Tuning a minibinder against a fimbrial subunit

The target is a fimbrial subunit from Pseudomonadota, or possibly one domain of it. Its binding site consists mainly of neighboring strands and their adjoining loops.

Target sequence: MIDQYRHLPAMLALLMAASPASSQTLSISGRVLPGTCALATPAITLDSVKADALNVGNNNLKTSNLNFTGCIGVTKALLSFDGTAAEGDALRWKNTATSEPAKGLSIVLLAGASGSTPLKKGDKDIPVIVTGATASYTLRAGYYLPSTSGINAGSVQTEITITATYQ

Starting minibinder, 76 residues: SRRELERETYNIGGLEITAYLFEDVEDGEIKYPLEVYIEPKNSNIGIRIVIKQTAARREDALRIRDMVLEEIRKQV

Here is the predicted structure of the unmutated complex.
């Protein structure tokens, strides 16, 4: 077929206009979210104290630890604290005991192993740095006495809700 | 809104522990809140601690519960 010579110039023009190679891509996307920890602490049992041994301010502070374990894909925990604030004192926690409650005192919660920073109702996004699979957050609890007048002996209880979210 | 799926009570050392597992549906998304109530037994002086955490899957919430209980056993 002699038309091959006429097709060679057309083939060269087709080479000049050659289409790019066609390909298809599969786009795979997603997001890895932070994991969680297991947060545990014991209950805090305050030591009994005689009413006449209480001083104005903080009394009988007891240290406790919030322990985070089994952390996978976590660099930070955020803590929030809720419960019932003491009447007229947003920095302290109400004695909510229902059987023979003590009067004239409240419960104090303090951040850390030392210092005087209160942990109070409505505190949120308190950071705890997670390194590897574990972390710890130290706090202290005790009795708070605003005045020596009006103290009555009795039971002392409160409920503190600790919510953890993770980053 | 949330509904209770499981409730278990444990006695570990001097503590009574109640773990609640919920199913919670918000904005068409299902989550599994875990609430662990930790209180001293036979004491009228103390702080009851409630630990709240939420998992995306039921099995993860149950695993977290078991890990929390094991950590508490180590502390008592």
């Amino acid at each position: 077929m002699i038309d091959q010579y006429r097709h060679l110039p057309a083939m060269l023009a087709l080479l000049m206009a050659a289409s790019p190679a066609s390909s298809q891509t599969l786009s795979i996307s997603g997001r890895v979210l932070p994991g969680t920890c297991a947060l545990a602490t014991p209950a805090i049992t305050l030591d009994s104290v005689k009413a006449d041994a209480l001083n104005v301010g903080n009394n009988n502070l007891k240290t406790s630890n919030l322990n985070f374990t089994g952390c996978i894909g976590v660099t930070k925990a955020l803590l929030s604290f809720d419960g019932t604030a003491a009447e007229g004192d947003a920095l302290r926690w109400k004695n909510t005991a229902t059987s023979e409650p003590a009067k004239g005192l409240s419960i104090v919660l303090l951040a850390g192993a030392s210092g005087s920073t209160p942990l109070k109702k409505g505190d949120k996004d308190i950071p705890v740095i997670v390194t590897g699979a574990t972390a710890s957050y130290t706090l202290r609890a005790g009795y708070y006495l605003p005045s020596t007048s009006g103290i009555n002996a009795g039971s002392v209880q409160t409920e503190i809700t600790i919510t953890a979210t993770y980053q | 809104s949330r509904r209770e799926l499981e409730r278990e009570t444990y006695n570990i050392g001097g503590l009574e522990i109640t773990a609640y597992l919920f199913e919670d549906v918000e904005d068409g998304e299902i989550k599994y809140p875990l609430e662990v109530y930790i209180e001293p037994k036979n004491s009228n002086i103390g702080i009851r601690i409630v630990i709240k955490q939420t998992a995306a899957r039921r099995e993860d919430a149950l695993r977290i519960r078991d890990m929390v209980l094991e950590e508490i056993r180590k502390q008592v």

Initially, the binder's fourth strand pairs with the target backbone from Thr158 to Ala164, while its helix lies over target Ala38 and Ala40. All structures and binding effects here are computed predictions, not measurements. Each variant mutates the reference, meaning the best binder so far.

1. Problem: How does the binder respond to N44L and I45M in a loop, with V68L in the helix? Solution: It performs about the same in silico, so the reference stays. Met45 gains a backbone hydrogen bond with target Leu46, Leu44 loses contact with target Ser155, and Leu68 trades target Ala38 for Leu39. These changes may offset one another.

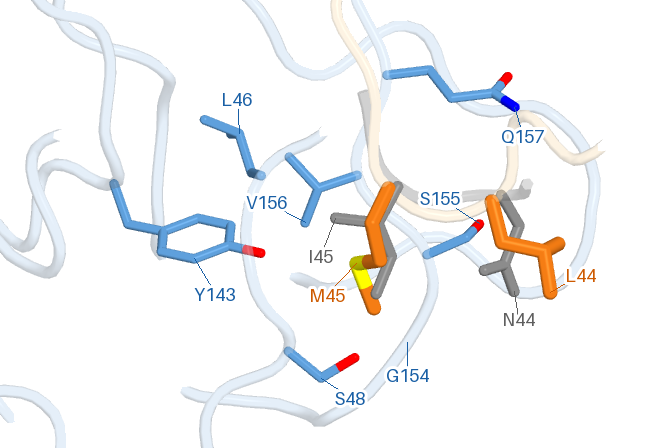
I45M and N44L near target Leu46, Ser155 and Val156, with old side chains gray, new ones orange and target residues blue. Throughout, dashed lines are the polar contacts of just the one model drawn; the text follows the consensus of the predictions, so the two can differ.

2. Problem: What follows from G46D in that loop and I64V in the helix? Solution: The variant underperforms in silico. Asp46 keeps glycine's backbone bonds, but the shorter Val64 loses target Thr36, and binder Glu71 loses its hydrogen bond to target Asn67. A less snug helix may contribute.

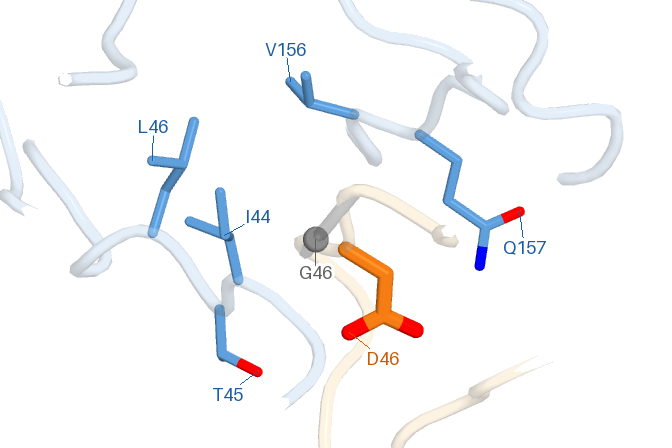
G46D near target Ile44, Leu46 and Val156.

3. Problem: What about L15N and E26D in the second strand, with M67L in the helix? Solution: This variant outperforms the reference in silico and replaces it. Asn15 still touches target Pro42 and adds a hydrogen bond to the target's Ala43 backbone, which a leucine side chain cannot make. Leu67 keeps target Ala38 but loses Gly70, and Asp26 has no lasting contact. The new bond plausibly helps, though no mutation is tested alone.

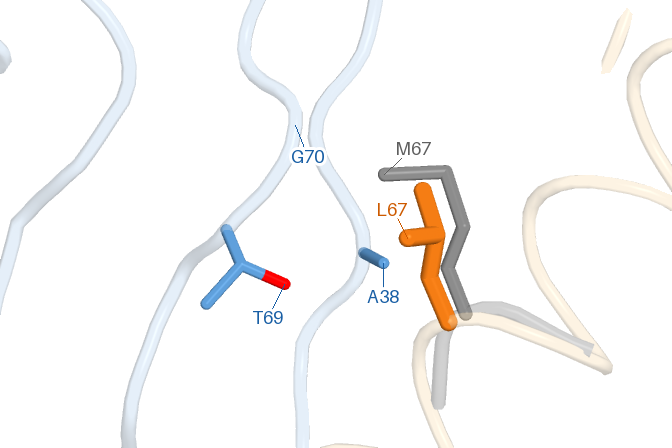
M67L near target Ala38, Thr69 and Gly70.

4. Problem: How does N15L fare with I47L and V50T in the fourth strand? Solution: In silico, it underperforms by a wide margin. Leu15 gives up the bond to target Ala43. Binder Ile47 reaches target Ile44, Ile107, Thr158 and Ile160, whereas Leu47 touches only Ile44 and Leu46, and Thr50 loses target Glu159. Strand pairing persists, suggesting that side-chain fit matters too.

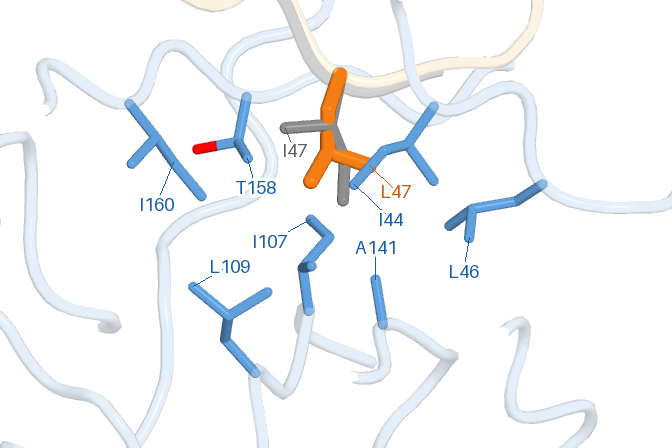
I47L among target Ile44, Leu46, Ile107 and Ile160.

5. Problem: What do N15F, I47H and the helix mutation E71N do? Solution: They make the design underperform heavily in silico. No reliable binding arrangement emerges, so the new contacts are unknown. Polar histidine may suit the greasy surroundings of binder Ile47 poorly, and the hydrogen bonds to target Ala43 and Asn67 are also at risk.

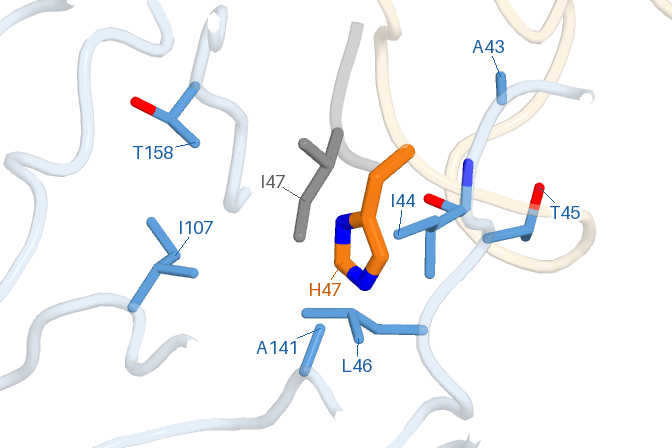
I47H, overlaid on the reference's pose, near target Ile44, Leu46 and Ile107.

6. Problem: How do V50N, Q53I and E71M compare with the reference? Solution: The variant greatly underperforms in silico and cannot be placed on the target with confidence. In the reference, Val50 rests against target Glu159 and Thr161, Gln53 hydrogen-bonds to target Leu39 and Tyr166, and Glu71 to target Asn67. Swapping polar and nonpolar character probably disturbs these interactions.

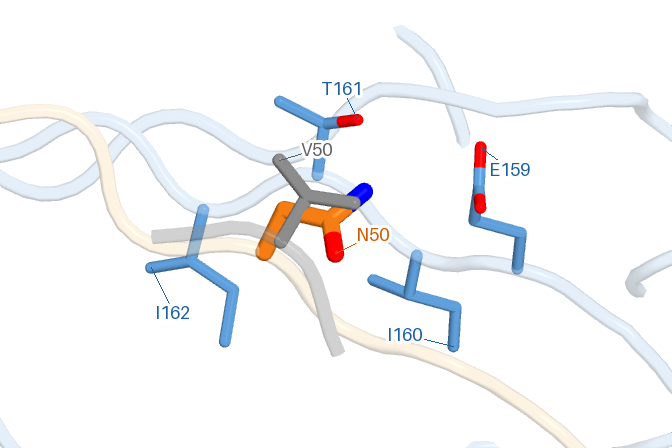
V50N, overlaid on the reference's pose, near target Glu159 and Thr161.

7. Problem: What happens with G46Y, I47S and V50A? Solution: The result underperforms severely in silico, and the pose changes. Tyr46 and Ala50 pair two residues farther along the target strand, while Ser47 bonds to the target's Pro42 backbone instead of filling the hydrophobic patch. Losing the isoleucine anchor may let the strand slip.

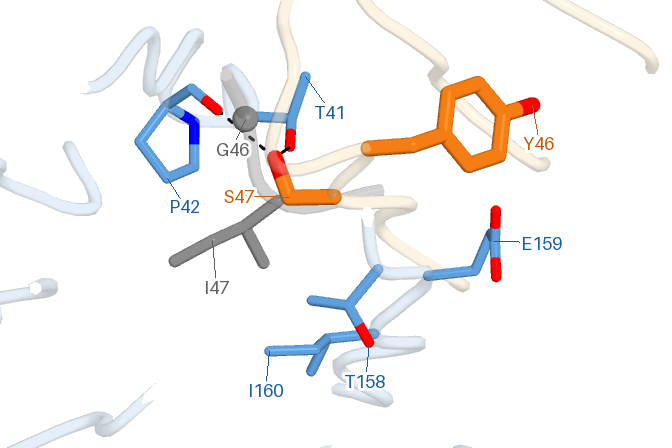
I47S and G46Y, with the old binder overlaid on the new pose, near target Pro42, Thr158 and Glu159.

8. Problem: What comes of S43G in the loop and Q75M at the helix end? Solution: In silico, the pair underperforms by far. The reference's Ser43 backbone bonds to target Gln157, and its Gln75 touches target Pro42. The variant's placement is too uncertain for contacts to explain the result, although glycine could loosen the loop.

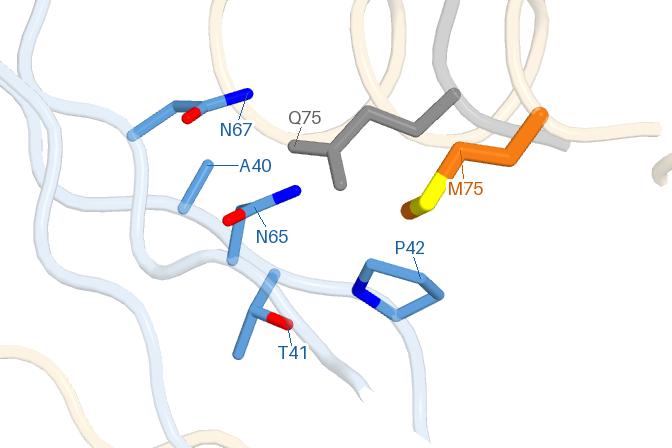
Q75M, overlaid on the reference's pose, near target Ala40, Pro42 and Asn65.

9. Problem: How does N15R fare with R48G and I51T in the fourth strand? Solution: It underperforms sharply in silico. Arg15 keeps the bond to target Ala43, but Gly48 loses packing against target Glu159, and Thr51 loses target Ala40. Binder Glu39 now lies near target Glu159, so removing the positive Arg48 may expose a repulsion.

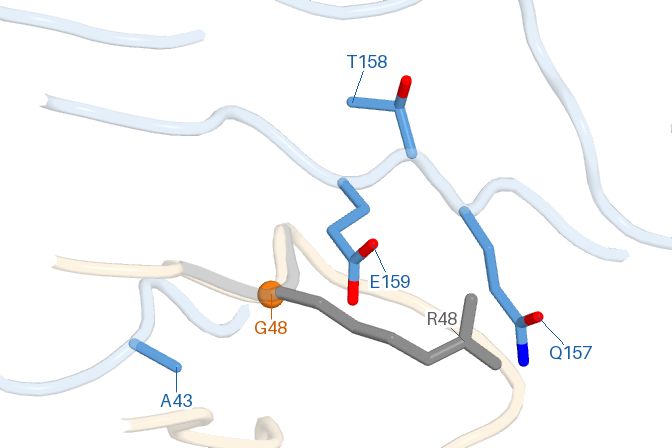
R48G near target Gln157, Thr158 and Glu159.

10. Problem: What is the effect of V50L with Q75V? Solution: The variant substantially underperforms in silico. Leu50 keeps its backbone bonds but loses target Glu159, while Val75 touches target Pro42 as glutamine does. Beta-branched valine may fit strand position 50 better, though the two effects cannot be separated.

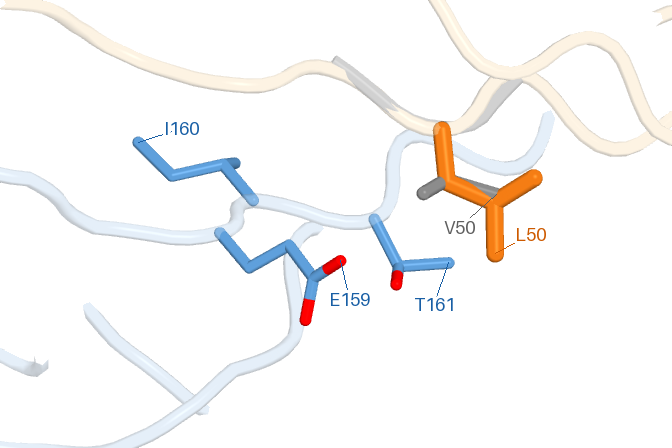
V50L beside target Glu159, Ile160 and Thr161.

11. Problem: What does E39K in the third strand do alongside Q75M? Solution: The pair outperforms in silico, giving a new reference. Where Gln75 touches only target Pro42, the flexible, nonpolar Met75 also reaches target Ala40, Thr41, Asn65 and Asn67. Lys39, like the glutamate before it, only grazes target Ala43, but its charge may suit target Glu159 better. Since variant 8 also carries Q75M, the accompanying mutation evidently matters.

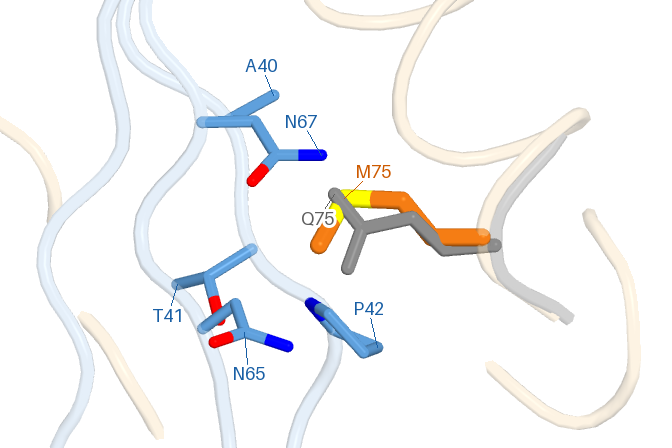
Q75M near target Ala40, Thr41, Pro42, Asn65 and Asn67.

12. Problem: How do I49W in the fourth strand and I72M in the helix fare? Solution: They roughly match the reference in silico and are not kept. Both isoleucines touch target Thr41. Trp49 extends to target Ile44, Leu109, Leu139, Ile160 and Ile162 and bonds to the Pro42 backbone, while Met72 adds target Ala40 and Pro42. Packing lost at binder Ile47, Ile51 and Met75 may cancel these gains.

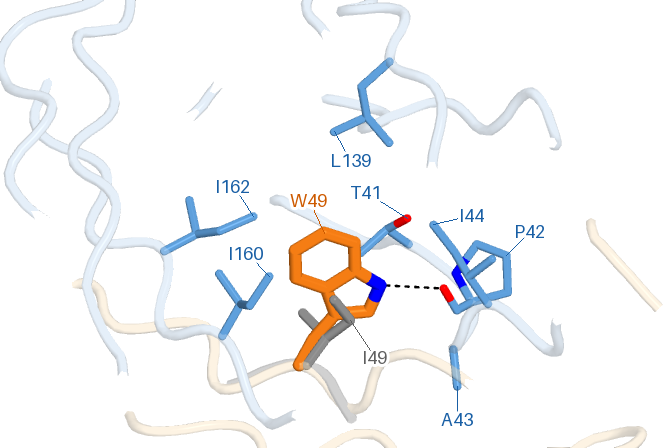
I49W among target Thr41, Ile44, Leu139 and Ile162.

13. Problem: What if N15L and K39E restore two starting residues? Solution: The design underperforms strongly in silico. Leu15 lies against target Pro42 and Ala43 but lacks asparagine's hydrogen bond, while Glu39 hardly contacts the target. The lost bond, the reversed charge or both could be responsible.

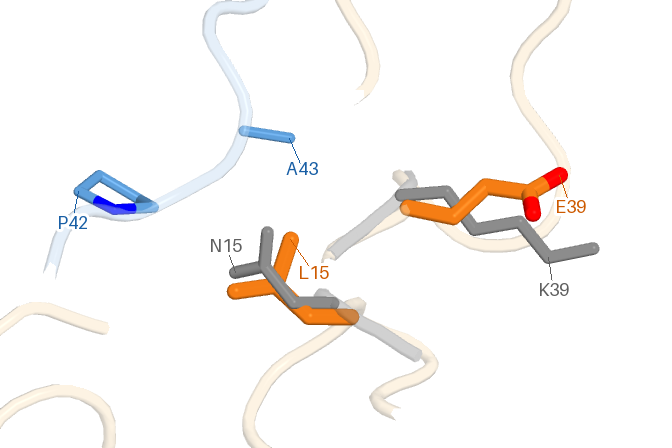
N15L and K39E near target Pro42 and Ala43.

14. Problem: What results from I51V and L67I? Solution: In silico, this variant underperforms. Val51, one carbon smaller, keeps target Leu39 but loses Ala40, while Ile67 preserves the contact with target Ala38. Shorter reach at position 51 is a plausible cause.

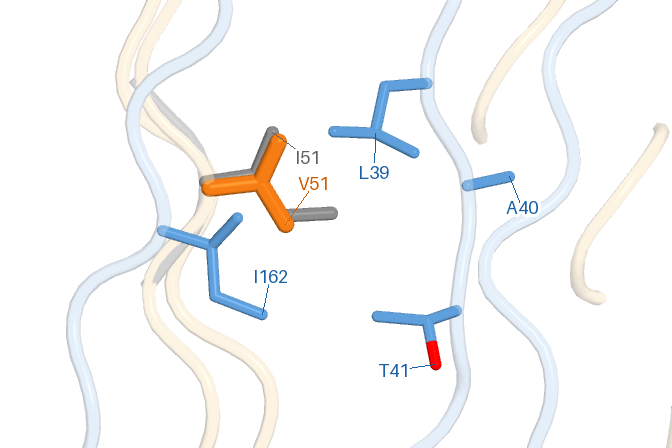
I51V near target Leu39, Ala40 and Ile162.

15. Problem: How does the binder respond to N15T, I45M and M75K? Solution: It underperforms by a large margin in silico. Thr15 loses the bond to target Ala43, and Lys75 merely brushes target Asn67 in place of methionine's broad packing. The backbone bond that Met45 gains with target Leu46 apparently cannot compensate.

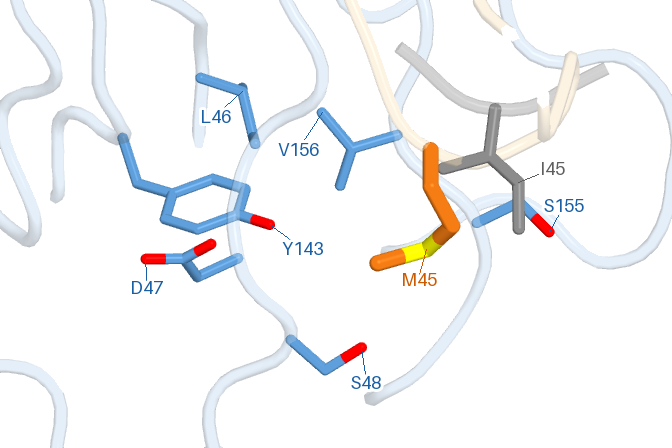
I45M near target Leu46, Ser48 and Tyr143.

The best design is variant 11, which carries L15N, E26D, E39K, M67L and Q75M and far outperforms the starting binder in silico.

Final sequence: SRRELERETYNIGGNEITAYLFEDVDDGEIKYPLEVYIKPKNSNIGIRIVIKQTAARREDALRIRDLVLEEIRKMV

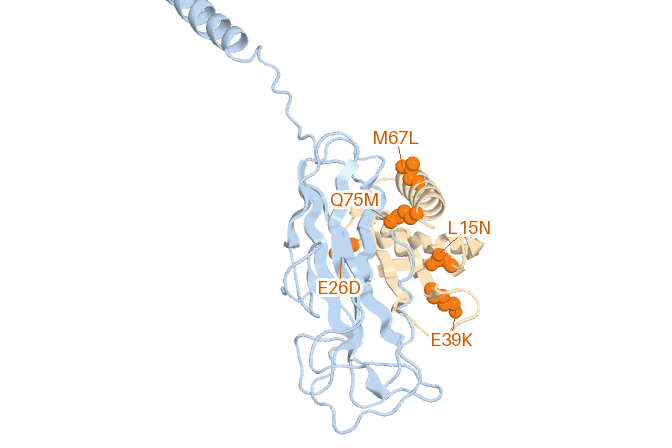
The final complex, with the target pale blue, the binder pale orange and side chains that differ from the start as orange spheres.

The predictions favor a binder whose residues 46 to 52 pair with the target backbone from Val156 to Ala164. Along this stretch they favor Ile47 against target Ile44, Ile107 and Ile160, Arg48 and Val50 beside target Glu159, and Ile51 reaching target Leu39 and Ala40. Around it, the preferred design hydrogen-bonds through Asn15, Gln53 and Glu71 to target Ala43, Tyr166 and Asn67, respectively, and combines Lys39 with a long, nonpolar Met75 over target Pro42.

Because the mutations come in groups, these individual roles are inferences. The predictions disfavor combinations that put small or polar side chains at binder positions 47, 50 and 51, leucine at 47 or 50, or glycine at 43 or 48, as well as those that remove the hydrogen bond at position 15. Extra bulk at positions 49 and 72 is tolerated, but brings no predicted gain in binding.